Researcher: The target is a pentapeptide repeat-containing protein from an unclassified Acinetobacter: MTQNHEIKNRWTGEVLFTCEIPEGMESGMIARHVAEAAIAADANLRDANLRGADLYDADLRDADLYDADLRDADLRGANLRGANLRGAN

The starting binder is a nanobody, numbered sequentially along its chain: QVQLQESGGGLVQAGGSLRLSCKASGIDFSKSVMTWYRQAPGKERELVALITDGGVTATVDSVKGRFTISRDNVQNTVYLEMNNLKPEDTAVYYCNAKEKGRRPQYWGQGTQVTVSS

Predicted complex (target, then binder):
């Protein structure tokens, strides 16, 4: 069955974005697709907890990631053109 | 020449169902995020649902549980199945496409959905 996934605020745990993952998606692909869905939905990802996220090759163009927690995230090959990473770590 | 052609709109009574389709050409559909928007008279266009190239979906709360987005990468078509329709769902529904790694986004011309009470 599909499963829900959430992106949460790093400080408060508030849910910033929710989506459904199709059955059979490999676990290593989930974070990238969730992040891309949130950006396509124009979700507010300021302060997002993305610690340890596998964002390899992610399309993060124009994302607002101000103060996002990106510690230990894999951003190799990600497209960050126009993204706001101020305060992100 | 990118084309997004919506179809399946129409007049339906409240509680009814419709299935919208949007057939795409001129883009790499399998690498595109597909989104349905709607715009009611006098209101701003709003996102209804999206589906990523990997099949991840998101829907707005007002239609969650009633609308389902899906895609067929063989037919280059995205669908919106609308159940338990309400008069407030009345709007022009637009298909939108964004190819991964490319800057332009594309819009269809829209299909009218009218839900009578």
């Amino acid at each position: 069955m599909t499963q829900n996934h959430e992106i949460k605020n790093r400080w408060t745990g508030e849910v910033l974005f929710t989506c459904e993952i199709p059955e059979g998606m490999e676990s290593g692909m989930i974070a990238r697709h969730v992040a891309e869905a949130a950006i396509a939905a124009d979700a507010n990802l300021r302060d997002a907890n993305l610690r340890g996220a596998d964002l390899y090759d992610a399309d993060l163009r124009d994302a607002d990631l101000y103060d996002a927690d990106l510690r230990d995230a894999d951003l190799r090959g990600a497209n960050l053109r126009g993204a706001n990473l101020r305060g992100a770590n | 020449q990118v084309q997004l052609q919506e179809s399946g709109g129409g007049l339906v009574q409240a509680g009814g169902s419709l299935r919208l389709s949007c057939k795409a050409s001129g883009i790499d559909f399998s690498k595109s995020v597909m989104t349905w928007y709607r715009q009611a008279p006098g209101k701003e266009r709003e996102l209804v649902a999206l589906i990523t190239d990997g099949g991840v979906t998101a829907t707005v709360d007002s239609v969650k549980g009633r609308f389902t987005i899906s895609r067929d990468n063989v037919q280059n078509t995205v669908y919106l199945e609308m159940n338990n329709l309400k008069p407030e769902d009345t709007a022009v529904y637009y298909c939108n496409a964004k190819e991964k790694g490319r800057r332009p986004q594309y819009w269809g011309q829209g299909t009218q959905v009218t839900v009578s009470s």

Modeller: All the structures and outcomes here are computed predictions, untested by experiment.

Researcher: True or false: A58V with K100Y makes the nanobody a weaker binder.

Modeller: False, it is predicted to become stronger, and this mutant becomes the incumbent, the design to build on. In CDR2, Val58 offers more hydrophobic surface than alanine to target Phe17. In CDR3, replacing Lys100 sacrifices a salt bridge to target Glu36 but removes a positive charge beside target Arg32, and Tyr100's backbone hydrogen-bonds to target Arg61. Either replacement could be responsible.

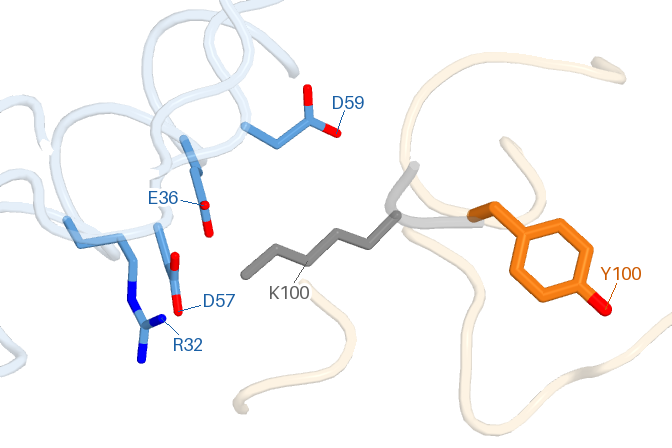
K100Y with target Arg32, Glu36, Asp57 and Asp59, showing the old side chain in gray, the new in orange and target residues in blue. Dashes in these pictures mark polar contacts in a single prediction; a bond that most other predictions lack is treated as absent in the text.

Researcher: Is binding worse or better with T57H and R102E?

Modeller: Far worse, by prediction. His57 keeps the backbone hydrogen bond to target Glu20 and adds side-chain contact. Arg102 lies against target Ile39 and Arg61 and bonds to the latter's backbone, whereas Glu102 only grazes target Arg61 and Arg81. That loss may matter, but His57 could also be at fault.

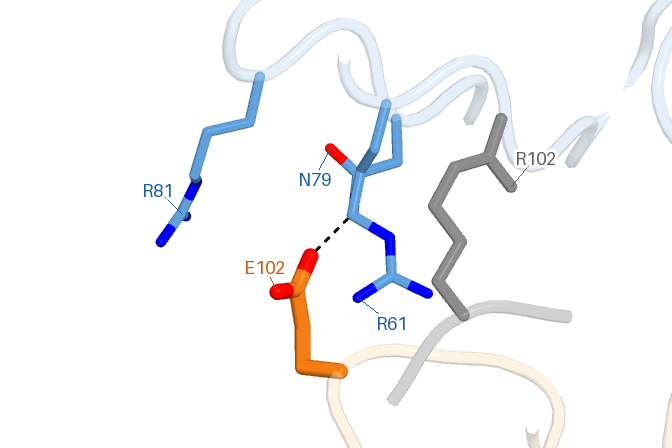
R102E near target Arg61, Asn79 and Arg81, with the old binder laid onto the new pose.

Researcher: Do T52F, V58R and R102H make the association less stable?

Modeller: Yes, the modelled association is far less stable. No reliable arrangement emerges, so the new contacts are unknown. Thr52 and Val58 ordinarily rest on target Ala37 and Phe17, a nonpolar patch that may suit neither a bulky ring nor a charge.

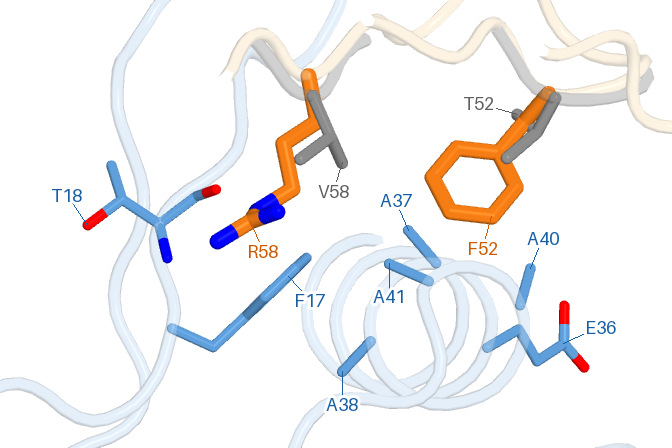
V58R and T52F laid onto the earlier pose, near target Phe17, Ala37 and Ala41.

Researcher: Would the G54A mutant outcompete the incumbent for the target?

Modeller: Yes, it is predicted to, so Ala54 is carried forward. Gly54 in CDR2 only brushes target Pro22 and Met25, while alanine settles against target His33. The added methyl probably fills a small gap and may also steady the loop.

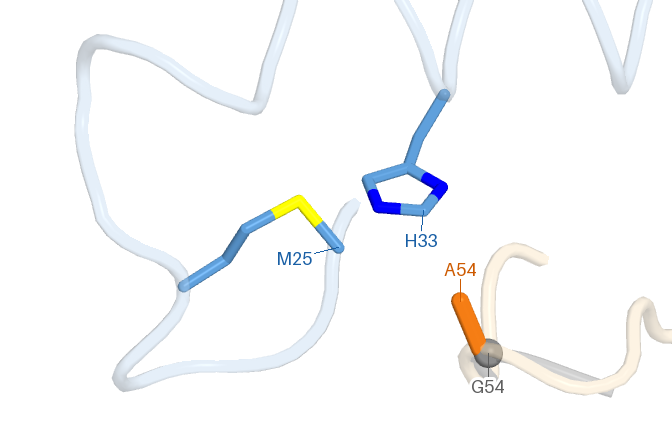
G54A beside target Met25 and His33.

Researcher: Tell me whether Y100K with R103H affects binding.

Modeller: It doesn't appear to in the predictions, and the incumbent stays. Lys100 keeps the hydrogen bond to target Arg61, which uses the binder's backbone and so needs no tyrosine. His103 loses Arg103's salt bridge to target Asp62, with no evident net cost.

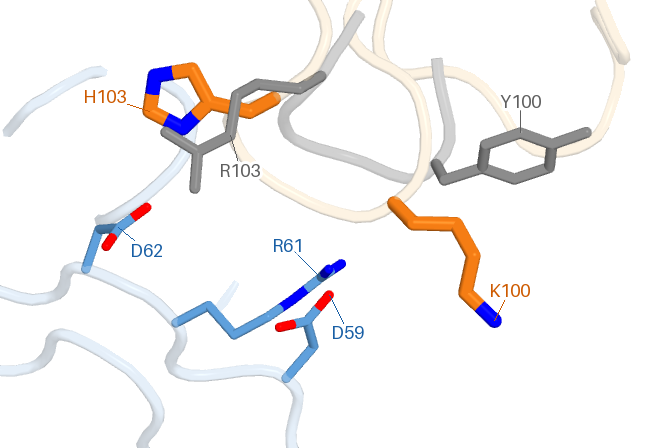
Y100K and R103H with target Asp59, Arg61 and Asp62.

Researcher: True or false: V33T weakens the binder.

Modeller: False; predicted binding barely shifts, and the incumbent stands. Val33 in CDR1 sits against target Ala40, which the more polar threonine hardly reaches. Binder Tyr100 trades its bond to target Arg61 for hydrogen bonds to target Arg32 and Glu36, so gains and losses may cancel.

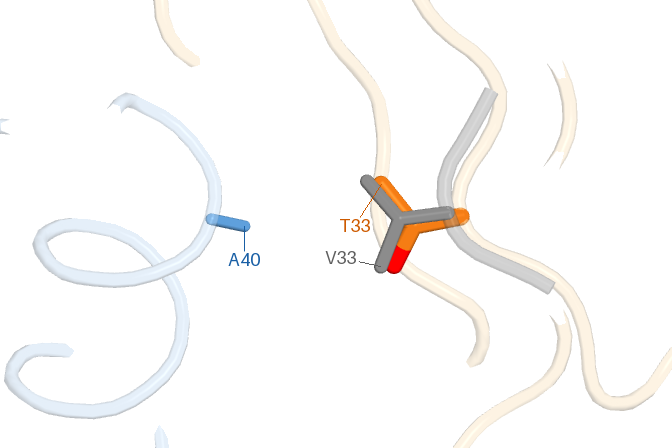
V33T next to target Ala40.

Researcher: Is binding worse or better with L50V and K98P?

Modeller: Much worse, as computed. Val50 still meets target Ala40 and Ala41, as leucine does, while Pro98 loses a faint contact with that Ala40. Binder Val33 also leaves target Ala40, and binder Tyr100 loses its backbone bond. Proline may distort CDR3, or the shorter valine may fit less snugly.

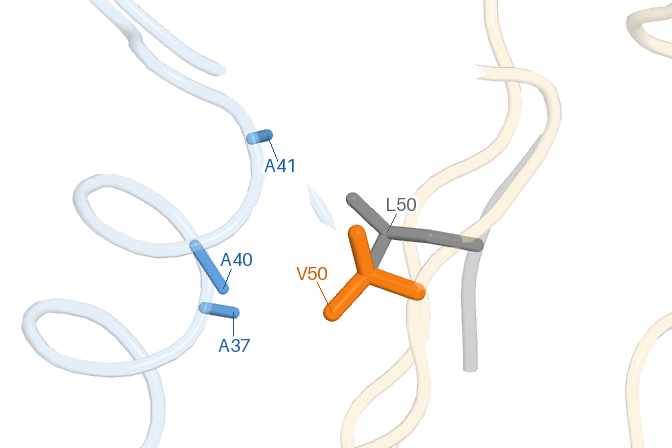
L50V with target Ala37, Ala40 and Ala41.

Researcher: Do A54S, V58M and R103I make the association less stable?

Modeller: No, predicted stability is about the same, and none is kept. Ser54 adds a hydrogen bond to its contact with target His33, Met58 stays on target Phe17, and Ile103 gives up the salt bridge to target Asp62. Positions 54 and 58 seem to allow some variety, though opposing effects could be hidden.

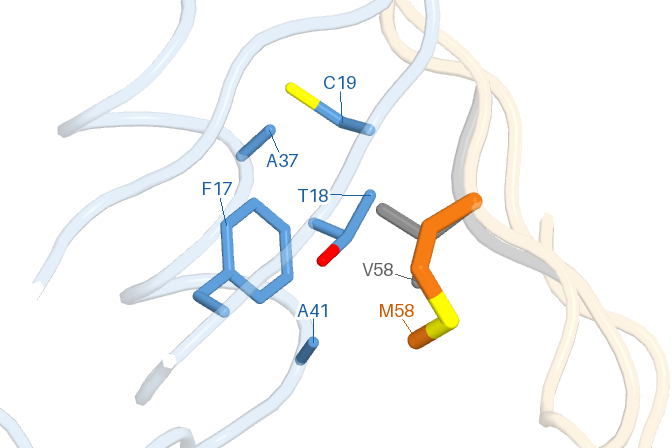
V58M among target Phe17, Cys19, Ala37 and Ala41.

Researcher: Would the R102D mutant outcompete the incumbent?

Modeller: Plausibly not; they look evenly matched in the models, so the incumbent remains. Asp102 loses arginine's contact with target Ile39 and its bond to the backbone of target Arg61, which it now only skims. Removing a positive charge near that arginine may compensate.

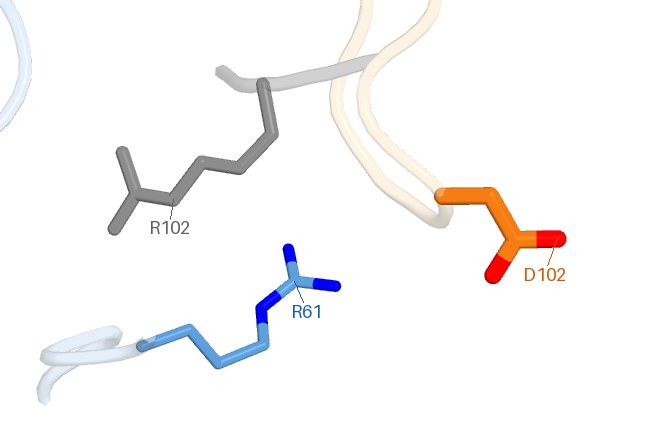
R102D beside target Arg61, with the old binder laid onto the new pose.

Researcher: Tell me whether T57H with K98N affects binding.

Modeller: It seems to: predicted binding weakens. His57 retains the backbone bond to target Glu20, while Asn98 loses lysine's light touch on target Ala40, and binder Val33 comes off that alanine too. Both His57 and replacement of Lys98 also occur in earlier losing mutants, so either is suspect.

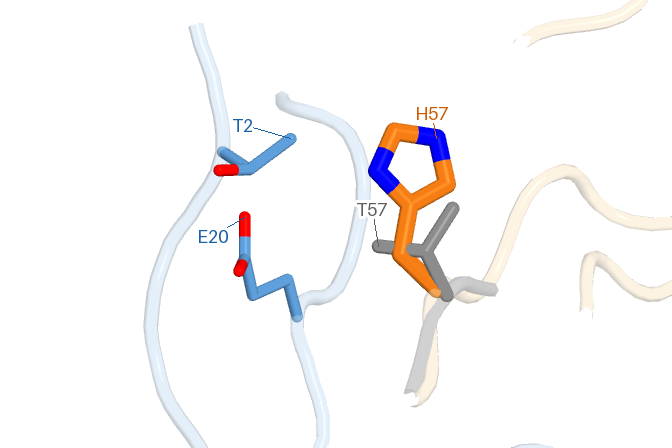
T57H with target Thr2 and Glu20.

Researcher: True or false: V33T, R102D and Q105G together make a weaker binder.

Modeller: False, it is expected to be stronger, and becomes the incumbent. Asp102 now forms a salt bridge with target Arg61. Binder Arg103 leaves target Asp62 for a salt bridge with target Asp42 and a hydrogen bond to the backbone of target Ile39. Thr33 loosens its contact with target Ala40, and position 105 makes no lasting contact before or after. Since V33T and R102D are each neutral alone, glycine may let CDR3 rearrange, but no mutant isolates it.

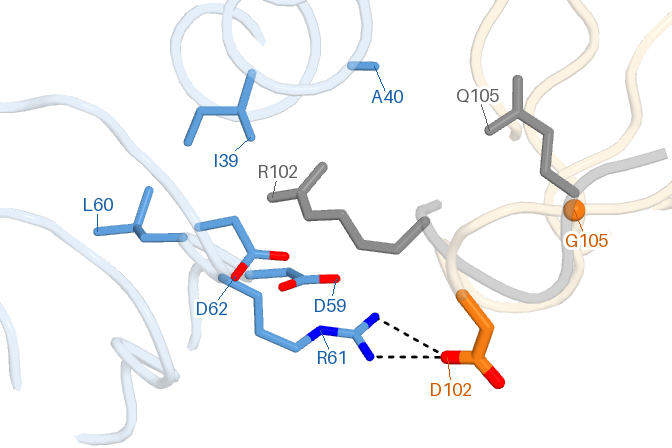
R102D and Q105G with target Ile39, Asp59, Arg61 and Asp62.

Researcher: Is binding worse or better with L50W?

Modeller: Far worse in the prediction, which finds no dependable placement for the binder. Leu50 lies against Ala40 and Ala41 on the target's helix. With such short side chains the helix is presumably too close to leave room for tryptophan's double ring.

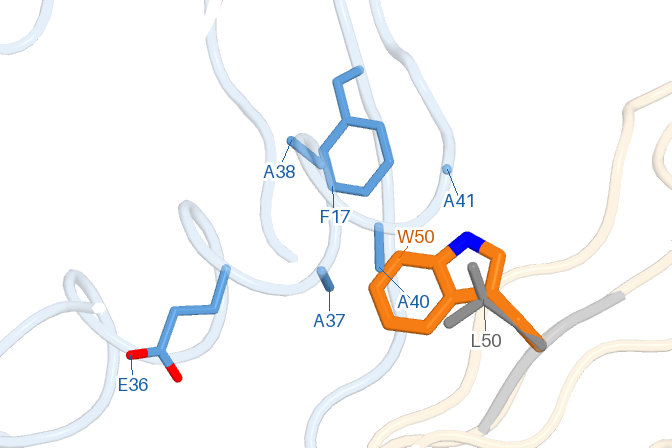
L50W laid onto the earlier pose, near target Phe17, Ala37, Ala40 and Ala41.

Researcher: Does D102P make the association less stable?

Modeller: Yes, it is computed to be less stable. Proline touches target Arg61 but cannot form aspartate's salt bridge. Binder Arg103 also loses its bonds to target Ile39 and Asp42, suggesting that the rigid ring disturbs its neighbour.

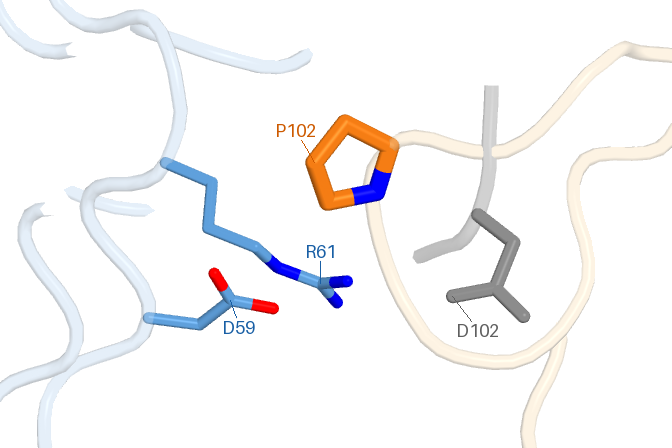
D102P beside target Asp59 and Arg61.

Researcher: Would a mutant with T52D, V56I and R103L outcompete the incumbent?

Modeller: No, it is predicted to lose heavily, and its contacts cannot be assigned with confidence. In the incumbent, Thr52 meets target Ala37, and Val56 nestles among target Cys19, Ile21 and Ala37. Aspartate may bury a charge, isoleucine may crowd the patch, and leucine cannot pair with target Asp42. Their shares are unclear.

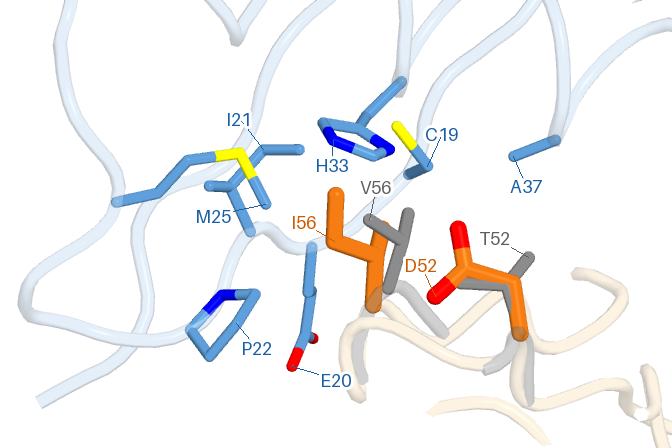
V56I and T52D laid onto the earlier pose, near target Cys19, Ile21, His33 and Ala37.

Researcher: Tell me whether L50F with G55E affects binding.

Modeller: It seems to: modelled binding weakens sharply. Phe50 reaches target Ala37 as well as Ala40 and Ala41, but the binder shifts, and its Leu47, Thr52 and Ala54 lose target Ala41, Ala37 and His33 respectively. Glu55, like glycine, only grazes target Glu20 and Pro22. The ring may wedge the surfaces apart, though repulsion between the glutamates could contribute.

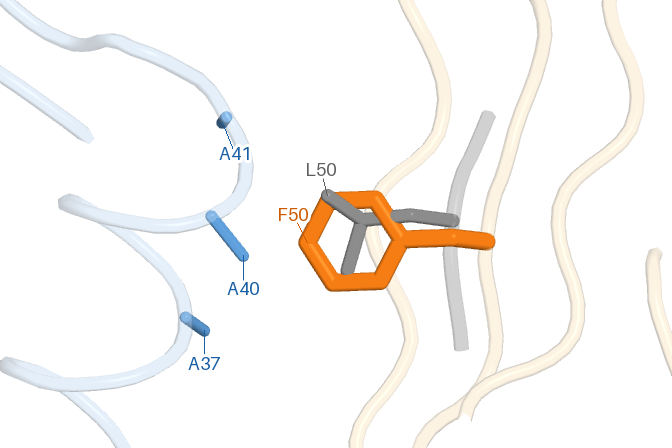
L50F with target Ala37, Ala40 and Ala41.

Researcher: True or false: G55W weakens the binder.

Modeller: False; predicted binding hardly moves, and Gly55 stays. Tryptophan rests on target Pro22, which glycine scarcely reaches, while binder Val56 exchanges target Ala37 for target His33. There seems to be room for bulk here, but little reward.

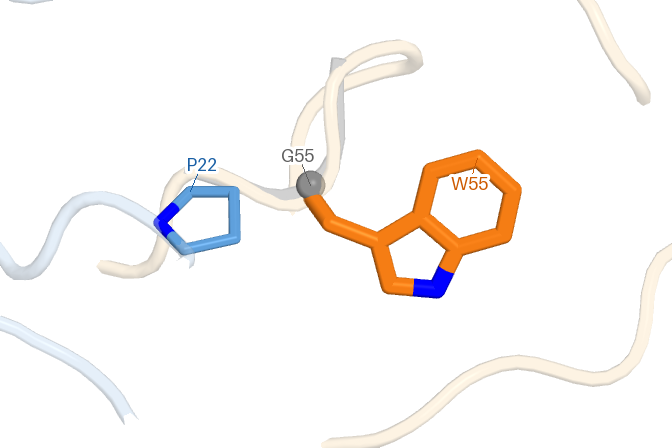
G55W beside target Pro22.

Researcher: Is binding worse or better with L50F, T52H and D102N?

Modeller: Far worse by prediction, with no trustworthy bound structure. Rings replace Leu50 and Thr52 opposite the target's helical alanines, where crowding is plausible, and neutral Asn102 cannot keep the salt bridge to target Arg61. Any of the three could contribute.

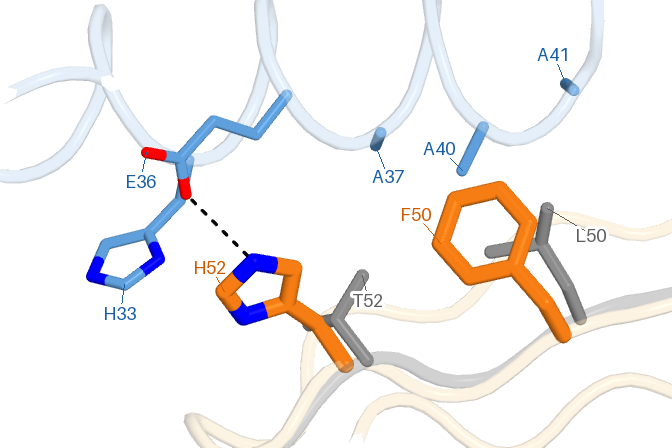
L50F and T52H with target His33, Glu36, Ala37, Ala40 and Ala41.

Researcher: Do T57V and D102E make the association less stable?

Modeller: No, computed stability is about the same, so the incumbent holds. Val57 keeps the backbone bond to target Glu20 and also leans against that residue. Glu102 preserves the salt bridge to target Arg61, suggesting that either acid serves.

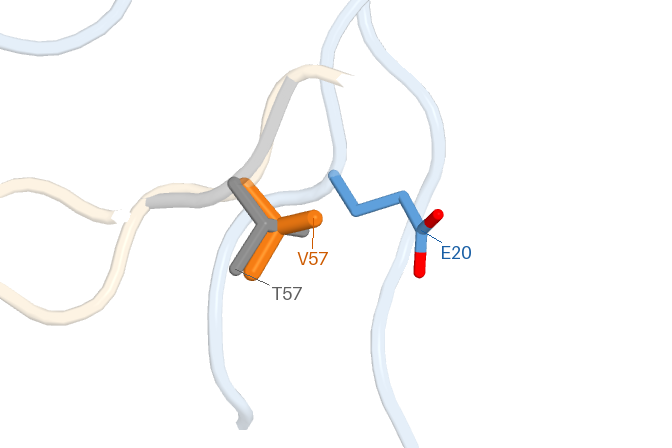
T57V next to target Glu20.

Researcher: Which design is best overall?

Modeller: The one carrying V33T, G54A, A58V, K100Y, R102D and Q105G. It has a confidently modelled interface and is predicted to bind far better than the start: QVQLQESGGGLVQAGGSLRLSCKASGIDFSKSTMTWYRQAPGKERELVALITDAGVTVTVDSVKGRFTISRDNVQNTVYLEMNNLKPEDTAVYYCNAKEYGDRPGYWGQGTQVTVSS

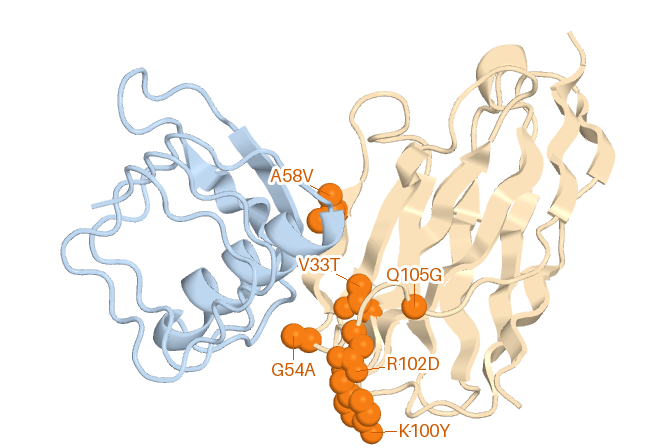
The final complex, with the target pale blue, the binder pale orange and side chains that differ from the start as orange spheres.

Researcher: What does this target want from a binder?

Modeller: The predictions favor compact, mostly nonpolar side chains against the target's helix and adjoining strand. Framework Leu47 and CDR2 Leu50 and Thr52 cover the helical alanines, Ala54 meets target His33, Val56 meets target Cys19 and Ile21, and Val58 covers target Phe17. Position 57 holds target Glu20 through its backbone, with threonine or valine both acceptable.

In CDR3, they favor a backbone bond from position 100 to target Arg61, an acid at 102 for that same arginine, and Arg103 reaching target Asp42 and Ile39. These salt bridges appear once Thr33 and Gly105 accompany the acid.

The clearest thing to avoid is an aromatic ring at 50, and proline at 102 is also disfavored. Bulk or charge at 52, histidine at 57, arginine at 58 and replacement of Lys98 look risky too, though that evidence comes only from mutants with several replacements.